# Mutating a nanobody against a DUF4168 protein

The target is a DUF4168 domain-containing protein from Chlamydiia.

Target sequence: MSDVGGVGGSQPEYSPEEIRGYKKDYEKGFDLFQRAFHAYNQPKVEEHKKEQLKKVMHEALNIMNETASIALKKDKLADEERLSNDYAAFVQNPTEENQKKVQSDLESLK

Starting nanobody, numbered sequentially rather than by an antibody scheme: QVQLQESGGGLVQAGGSLRLSCAVSGITNNFYAVYWYRQAPGKQRELVAIIYSSGFIRYADSAKGRFTISRDNTKNTVYLQMDNLKPEDTAVYYCNARRRGQEYWGQGTQVTVSS

This is the structural model for those sequences.
Amino acid sequence: MSDVGGVGGSQPEYSPEEIRGYKKDYEKGFDLFQRAFHAYNQPKVEEHKKEQLKKVMHEALNIMNETASIALKKDKLADEERLSNDYAAFVQNPTEENQKKVQSDLESLK
Amino acid sequence: QVQLQESGGGLVQAGGSLRLSCAVSGITNNFYAVYWYRQAPGKQRELVAIIYSSGFIRYADSAKGRFTISRDNTKNTVYLQMDNLKPEDTAVYYCNARRRGQEYWGQGTQVTVSS
């Protein structure tokens, strides 16, 4: 059984206007995430500011995740999923290696 | 098994109001967006409103100023309050829940606005 719609629902074709709107929402989330990630990783950032920035990144990523299947081409969906996973790993263990993975994912999504 | 159930549709006079509900079951958290769409007979489906898990809201132009989307996470339910209804609002209204890599649709609820 598909995860789409339950009984009676079908996957509708999205109009160009709908797609443009979702792309704009996705792009807003991406820009916000990227800016917050950059700020989070600056030297001498206070811990309370880091917590604030993590909240911003989490909310931005949620918008991206919730629009990606409409906003992105199929070949970018795997990259967006990888960003989500690498971000979770970075938050749990913010090593230089995990930071570089998130940065690489962001570059692949530009 | 994720299920979406719309309710609250019906027949209403022009200028009246309705509140639609989209009850979401089978998701154990609140990390999903809910979209309201509508489809009138012979027309393409169109977006009405979105509420993202972050709380960010977007309305279609046809809904601005008349419709309000809101979310009650304790009930896993999203509402669409529709005020000052017009005959052109007559349609089947669908909710759609979306999260990473997944989307789910309800079966729709009929809204009929008589003049």

Nothing here is measured; every structure and every effect on binding is a model's prediction.

## 1. Positions 52 and 56

This mutant has isoleucine in place of both Tyr52 and Phe56 in the binder's CDR2. Tyr52 hydrogen-bonds to target Asp25 and rests against the target's Asp25, Ile63, Glu66 and Thr67, while Phe56 only grazes target Asp25, Lys28 and Ile63.

The binder carrying both mutations is predicted to underperform the baseline, here the starting design, which stays. No reliable pose emerges. Losing the well-connected tyrosine is a plausible cause, but the pair cannot establish that.

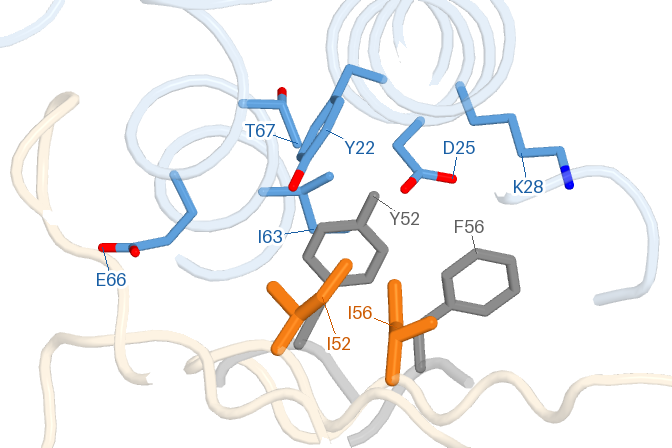
Isoleucine in place of Tyr52 and Phe56, with old side chains gray, new ones orange and target residues, including Asp25 and Ile63, blue. Dashes in these pictures mark polar contacts in a single prediction; some don't hold up in repeat predictions, and the text doesn't count them.

## 2. Position 54

This mutation puts arginine in place of Ser54, a CDR2 residue lying against target Glu59.

In the model, it seems that the mutant binds less strongly than the baseline, so serine stays. Its placement is uncertain. Although arginine could pair with a glutamate, there may be too little room here for so long a side chain.

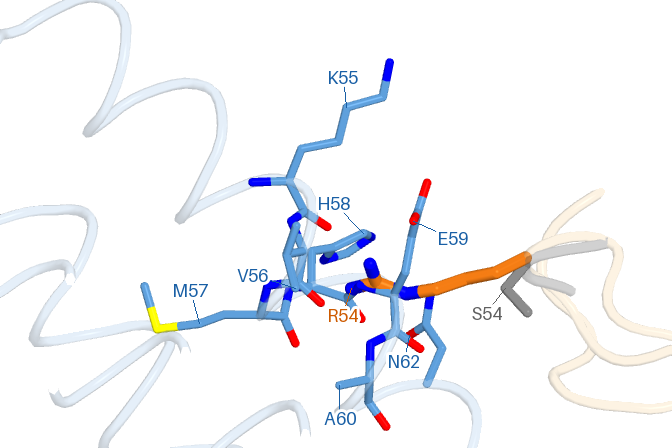
Arginine in place of Ser54, overlaid on the baseline pose near target His58, Glu59 and Asn62.

## 3. Positions 53 and 100

The binder's Ser53, in CDR2, hydrogen-bonds to target Glu66 through both backbone and side chain. Its Arg100, in CDR3, lies against target Asn65 and Ser84 and hydrogen-bonds to target Asn85.

Consider histidine in place of Ser53 with lysine in place of Arg100, a pair predicted to worsen binding. Neither is kept, and the new contacts are unresolved. Histidine may crowd a site suited to a small hydroxyl, or lysine may fall short of arginine's partners.

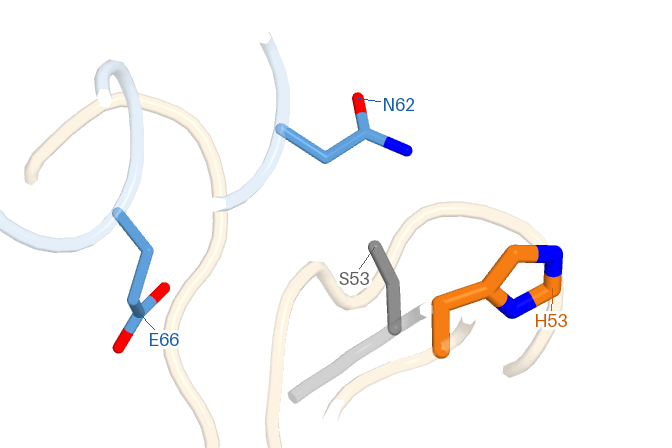
Histidine in place of Ser53, beside target Asn62 and Glu66.

## 4. Positions 100 and 104

Here CDR3 has alanine in place of both Arg100, which contacts target Asn65, Ser84 and Asn85, and Tyr104, which just brushes target Asp3.

The mutant's predicted affinity sinks below that of the baseline, which stands. There is no dependable structure to inspect. Arg100 has more contacts to lose, making it the likelier cause, though the two effects are not separated.

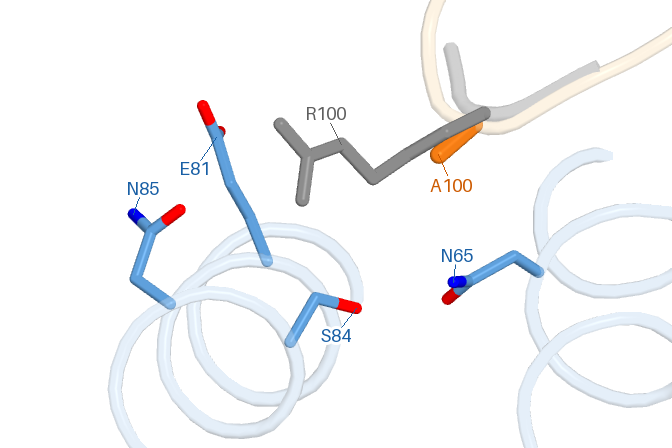
Alanine in place of Arg100, near target Asn65, Ser84 and Asn85.

## 5. Position 56

Next comes tyrosine in place of Phe56, the CDR2 ring that skims target Asp25, Lys28 and Ile63.

The binder carrying this mutation is predicted to outperform the baseline, and replaces it. Tyr56 hydrogen-bonds to target Lys28 and packs against target Ile63. The added hydroxyl probably anchors the ring, suiting a patch where a charged group neighbours a hydrophobic one.

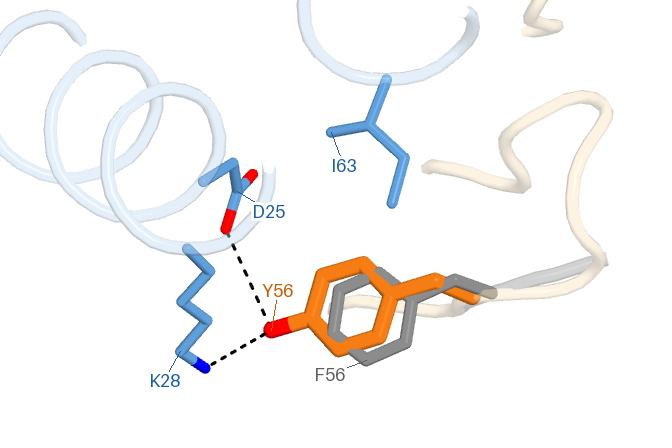
Tyrosine in place of Phe56, with target Asp25, Lys28 and Ile63.

## 6. Position 98

The Tyr56 baseline receives lysine in place of Arg98. This CDR3 arginine hydrogen-bonds to target Tyr14 and Ser69 and leans on target Glu66 and Ile70.

It seems from the prediction that this mutant binds far less strongly, and it is dropped. Its pose is unsettled. Lysine keeps the charge, so the loss may reflect arginine's broader, flat tip, which can bridge several partners.

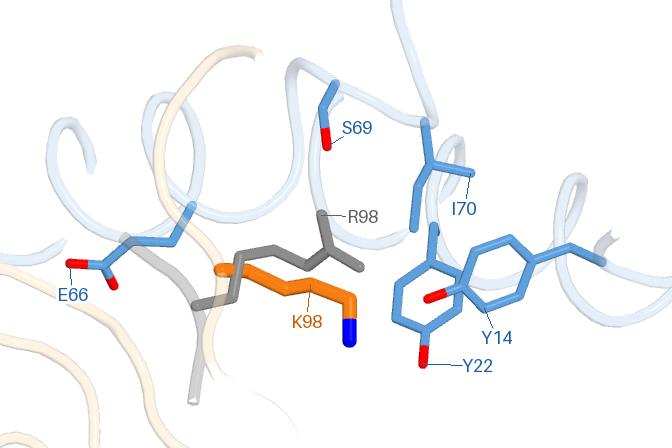
Lysine in place of Arg98, among target Tyr14, Glu66, Ser69 and Ile70.

## 7. Position 100

In the current baseline, the binder's Arg100 lies along target Asn65 and Glu81 and hydrogen-bonds to target Ser84.

Consider serine in place of Arg100, which is expected to worsen binding greatly. Arginine stays. The model cannot place this mutant reliably, but serine presumably lacks the reach and positive charge that suit this acidic stretch of helix.

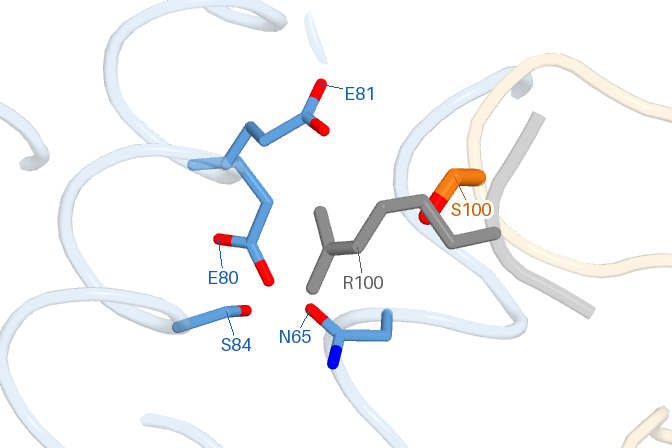
Serine in place of Arg100, facing target Asn65, Glu80, Glu81 and Ser84.

## 8. Positions 53 and 98

This mutant combines threonine in place of Ser53, which hydrogen-bonds to target Glu66, with histidine in place of Arg98, which contacts target Tyr14, Glu66, Ser69 and Ile70.

Its computed affinity falls far below the baseline's, and both mutations are discarded. No trustworthy contacts are available. Histidine is shorter than arginine and mostly neutral, while threonine adds a methyl group at a close polar contact; either could be responsible.

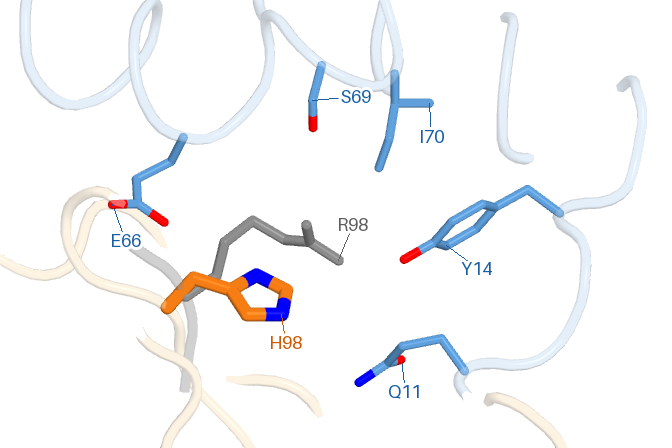
Histidine in place of Arg98, near target Tyr14, Ser69 and Ile70.

## 9. Position 56

Now the binder has isoleucine in place of Tyr56, which hydrogen-bonds to target Lys28 and sits against target Ile63.

This binder is predicted to underperform the baseline by a wide margin, so tyrosine remains. The pose is uncertain, but isoleucine has no hydroxyl to offer the lysine, and its branched shape is probably a poor substitute for a flat ring.

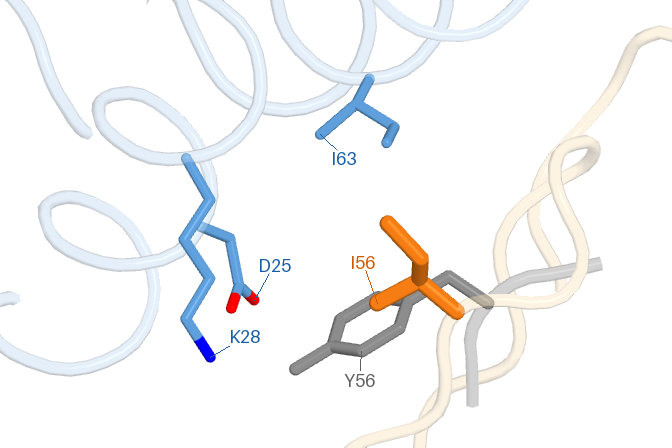
Isoleucine in place of Tyr56, beside target Lys28 and Ile63.

## 10. Positions 35 and 99

The mutations are isoleucine in place of Tyr35 in CDR1 and glutamine in place of Arg99 in CDR3. Tyr35 rests on target Tyr22 and hydrogen-bonds to the backbone of target Glu66. Arg99 scarcely reaches target Asn65 and Glu66.

In the model, the mutant seems to bind more strongly than the baseline, and both mutations are carried forward. Ile35 only grazes target Tyr22, as Gln99 does target Glu66. Binder Tyr56 gains packing against target Lys28, while framework Tyr37 loses its packing against target Tyr14. These contacts do not explain the gain, and neither mutation can be credited alone.

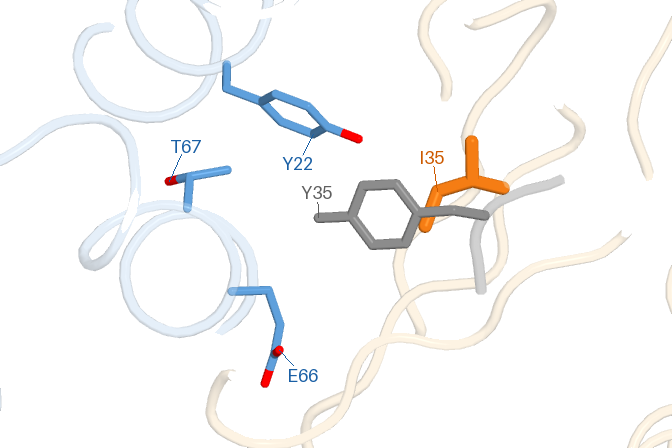
Isoleucine in place of Tyr35, with target Tyr22, Glu66 and Thr67.

## 11. Positions 31 and 52

The new baseline receives leucine in place of Phe31 and valine in place of Tyr52. Phe31, in CDR1, covers target His58, Leu61, Asn62 and Asn65. Tyr52 still bridges target Asp25 and the helix bearing Ile63, Glu66 and Thr67.

Predicted affinity drops far below the baseline's, and neither mutation survives. No clear pose is found. Both replace a ring with something smaller, so lost packing is a reasonable guess.

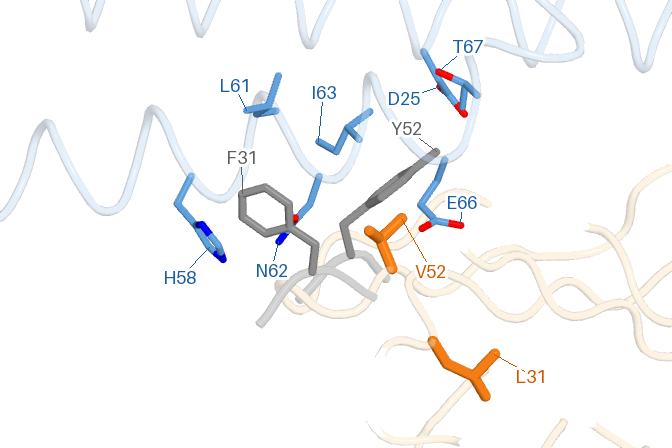
Valine in place of Tyr52 and leucine in place of Phe31, near target Asp25, His58, Asn62 and Glu66.

## 12. Positions 54 and 58

In CDR2, Ser54 now touches target Glu59 and Asn62, hydrogen-bonding to the latter through backbone and side chain. Binder Arg58 lies over target Gly21 and Asp25, forming a salt bridge with the aspartate.

Consider arginine in place of Ser54 with tryptophan in place of Arg58, together predicted to worsen binding sharply. The baseline holds. Without a reliable pose, we can only infer crowding at position 54, as in mutant 2, or a cost from losing the salt bridge.

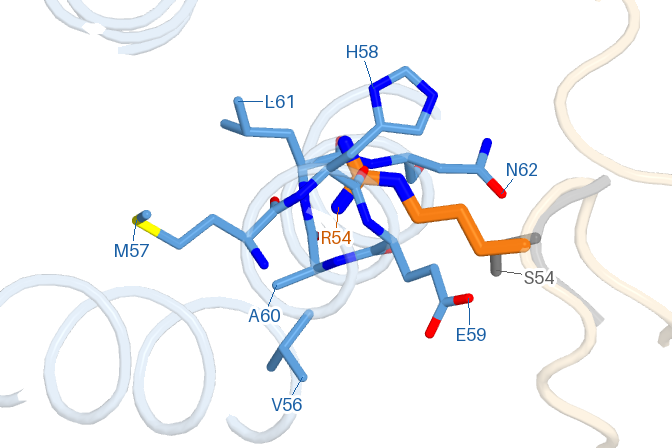
Arginine in place of Ser54, superimposed on the baseline pose beside target Glu59 and Asn62.

## 13. Position 58

This mutant has only serine in place of Arg58, the binder's salt-bridge partner for target Asp25.

The binder carrying it is computed to underperform the baseline severely and is set aside. Its contacts are unresolved, but the single mutation shows that position 58 matters in itself. Short, neutral serine probably neither engages the aspartate nor covers the surface at target Gly21.

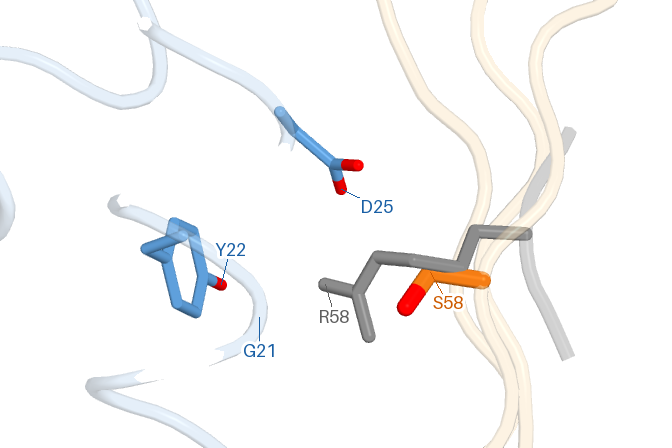
Serine in place of Arg58, opposite target Gly21, Tyr22 and Asp25.

## 14. Position 98

Lysine in place of Arg98 returns, now alongside binder Ile35 and Gln99. In this baseline the arginine hydrogen-bonds to target Tyr14 and Tyr22 and packs against target Ile70.

It seems that the modelled mutant binds far less strongly, so the baseline is unchanged. The pose shifts, leaving Lys98 in faint contact with target Tyr22. Binder Tyr32 gains packing against target Glu66, but binder Tyr52 loses it. Hydrogen bonds from binder Tyr37 to target Tyr22 and from binder Glu103 to target Tyr14 also vanish. In this setting, arginine appears to help hold the wider interface in register.

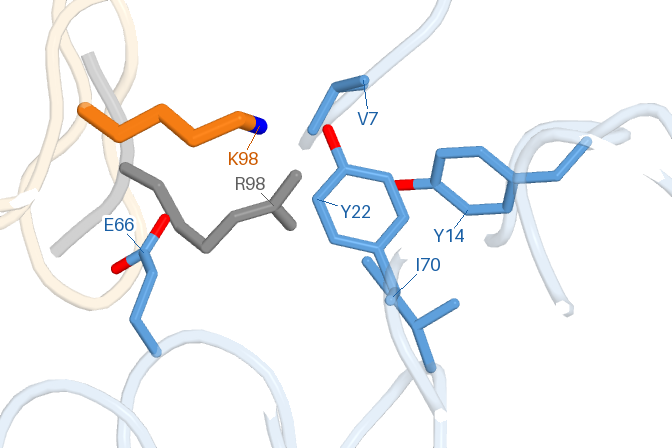
Lysine in place of Arg98, with target Tyr14, Tyr22, Glu66 and Ile70.

## 15. Positions 52 and 98

Binder Tyr52 contacts target Asp25, Ile63, Glu66 and Thr67, while binder Arg98 engages target Tyr14, Tyr22 and Ile70.

Consider arginine in place of Tyr52 with threonine in place of Arg98, which is expected to weaken binding greatly. Both are rejected, and no convincing pose results. A positive charge near the acids may not replace the ring's fit, and threonine is probably too short to reach the target's tyrosines.

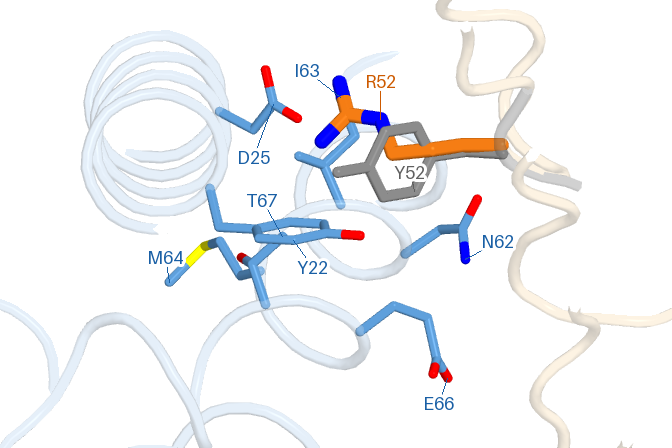
Arginine in place of Tyr52, overlaid on the baseline pose among target Asp25, Ile63 and Glu66.

## 16. Positions 32 and 58

Here the binder has lysine in place of both Tyr32, a CDR1 residue that brushes target Asn62 and Glu66, and Arg58, which pairs with target Asp25.

The mutant's predicted affinity sinks far below the baseline's, and it is not kept. Its placement is unclear. Lysine may fail to reproduce arginine's geometry at the aspartate, or Tyr32 may support its own loop.

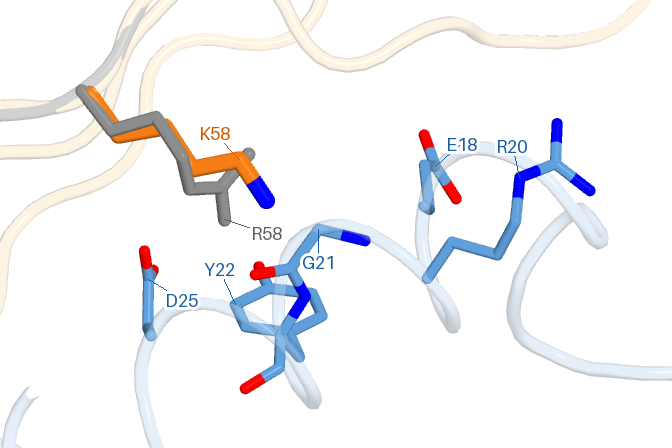
Lysine in place of Arg58, set onto the baseline pose near target Gly21 and Asp25.

## 17. Position 52

Isoleucine in place of Tyr52 now appears alone, removing the binder ring that hydrogen-bonds to target Asp25 and nestles against target Ile63, Glu66 and Thr67.

This binder is predicted to underperform the baseline heavily, so tyrosine stays. The new contacts cannot be assigned. Together with mutants 1, 11 and 15, the result suggests that this site favors a flat ring with a hydroxyl at its tip.

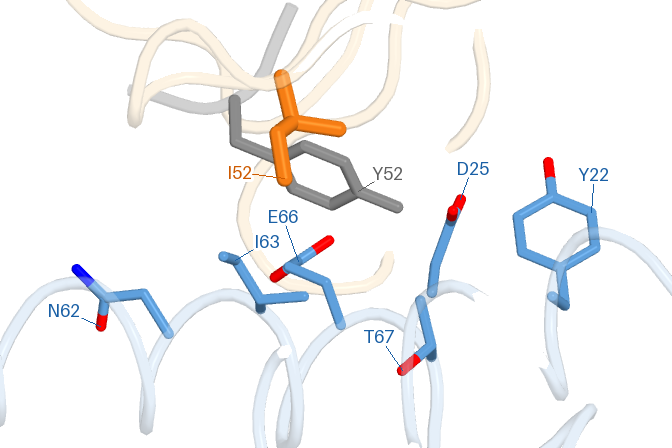
Isoleucine in place of Tyr52, among target Asp25, Ile63, Glu66 and Thr67.

## 18. Positions 31 and 98

This mutant pairs asparagine in place of Phe31 with lysine in place of Arg98. Phe31 lies across target His58, Leu61, Asn62 and Asn65, and Arg98 contacts target Tyr14, Tyr22 and Ile70.

It seems from the prediction that the mutant binds far more strongly than the baseline, and both mutations are kept. Asn31 hydrogen-bonds to target Asn62. Lys98 hydrogen-bonds to target Tyr14 and packs against target Tyr14, Tyr22 and Ile70. Elsewhere in the binder, the Tyr32 backbone gains a hydrogen bond to target Glu66, Ser54 meets target Ile63, and Tyr56 regains its hydrogen bond to target Lys28.

Mutant 14 differs only at position 31, so asparagine makes the difference when Lys98 is present. Perhaps removing the bulky ring lets the binder settle where lysine fits. Asn31 is untested with Arg98, so whether lysine itself helps is unknown.

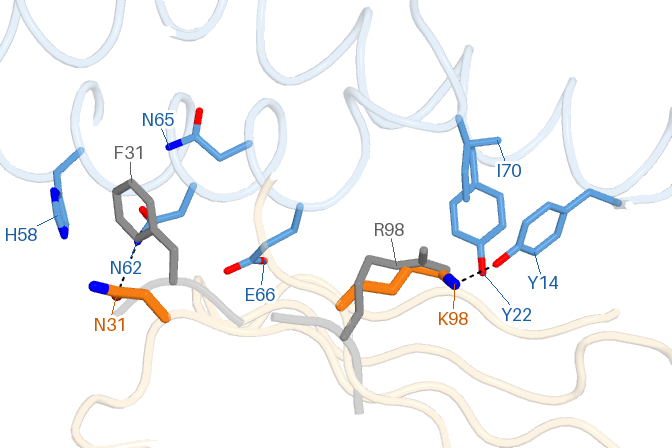
Lysine in place of Arg98 and asparagine in place of Phe31, with target Tyr14, Tyr22, Asn62 and Ile70.

## What the predictions favor

Mutant 18 is the best design overall, predicted to bind far better than the start. It carries Asn31, Ile35, Tyr56, Lys98 and Gln99.

Final sequence: QVQLQESGGGLVQAGGSLRLSCAVSGITNNNYAVIWYRQAPGKQRELVAIIYSSGYIRYADSAKGRFTISRDNTKNTVYLQMDNLKPEDTAVYYCNAKQRGQEYWGQGTQVTVSS

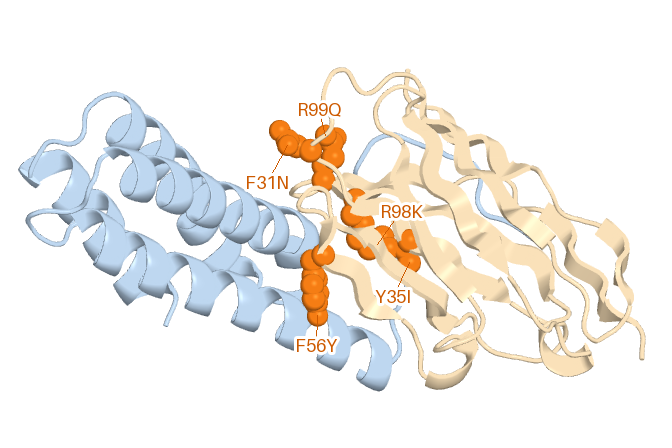
The final complex, with the target pale blue, the binder pale orange and side chains that differ from the start as orange spheres.

The predictions favor a CDR2 that combines packing with polar contacts. Binder Tyr52 and Arg58 both engage target Asp25, and binder Tyr56 links target Lys28 and Ile63. Small serines appear to suit binder positions 53 and 54, close against the target helix bearing Asn62 and Glu66, though position 53 is never varied alone.

In CDR3, they favor a long, positive arginine at 100, which in the final model forms a salt bridge with target Glu80. Position 98 also suits a long, positive side chain reaching target Tyr14, Tyr22 and Ile70: arginine when the binder has Phe31, or lysine alongside the smaller, polar Asn31, the best combination seen. Binder Ile35 and Gln99 are favored as a pair, for reasons the contacts leave open.

The predictions argue against removing the binder's rings at 52 and 56, shortening its arginines at 58 and 100, or putting bulky arginine at 54 merely because an acid lies nearby. They also caution against treating lysine and arginine as interchangeable, since the effect of that swap can depend on a residue in another loop.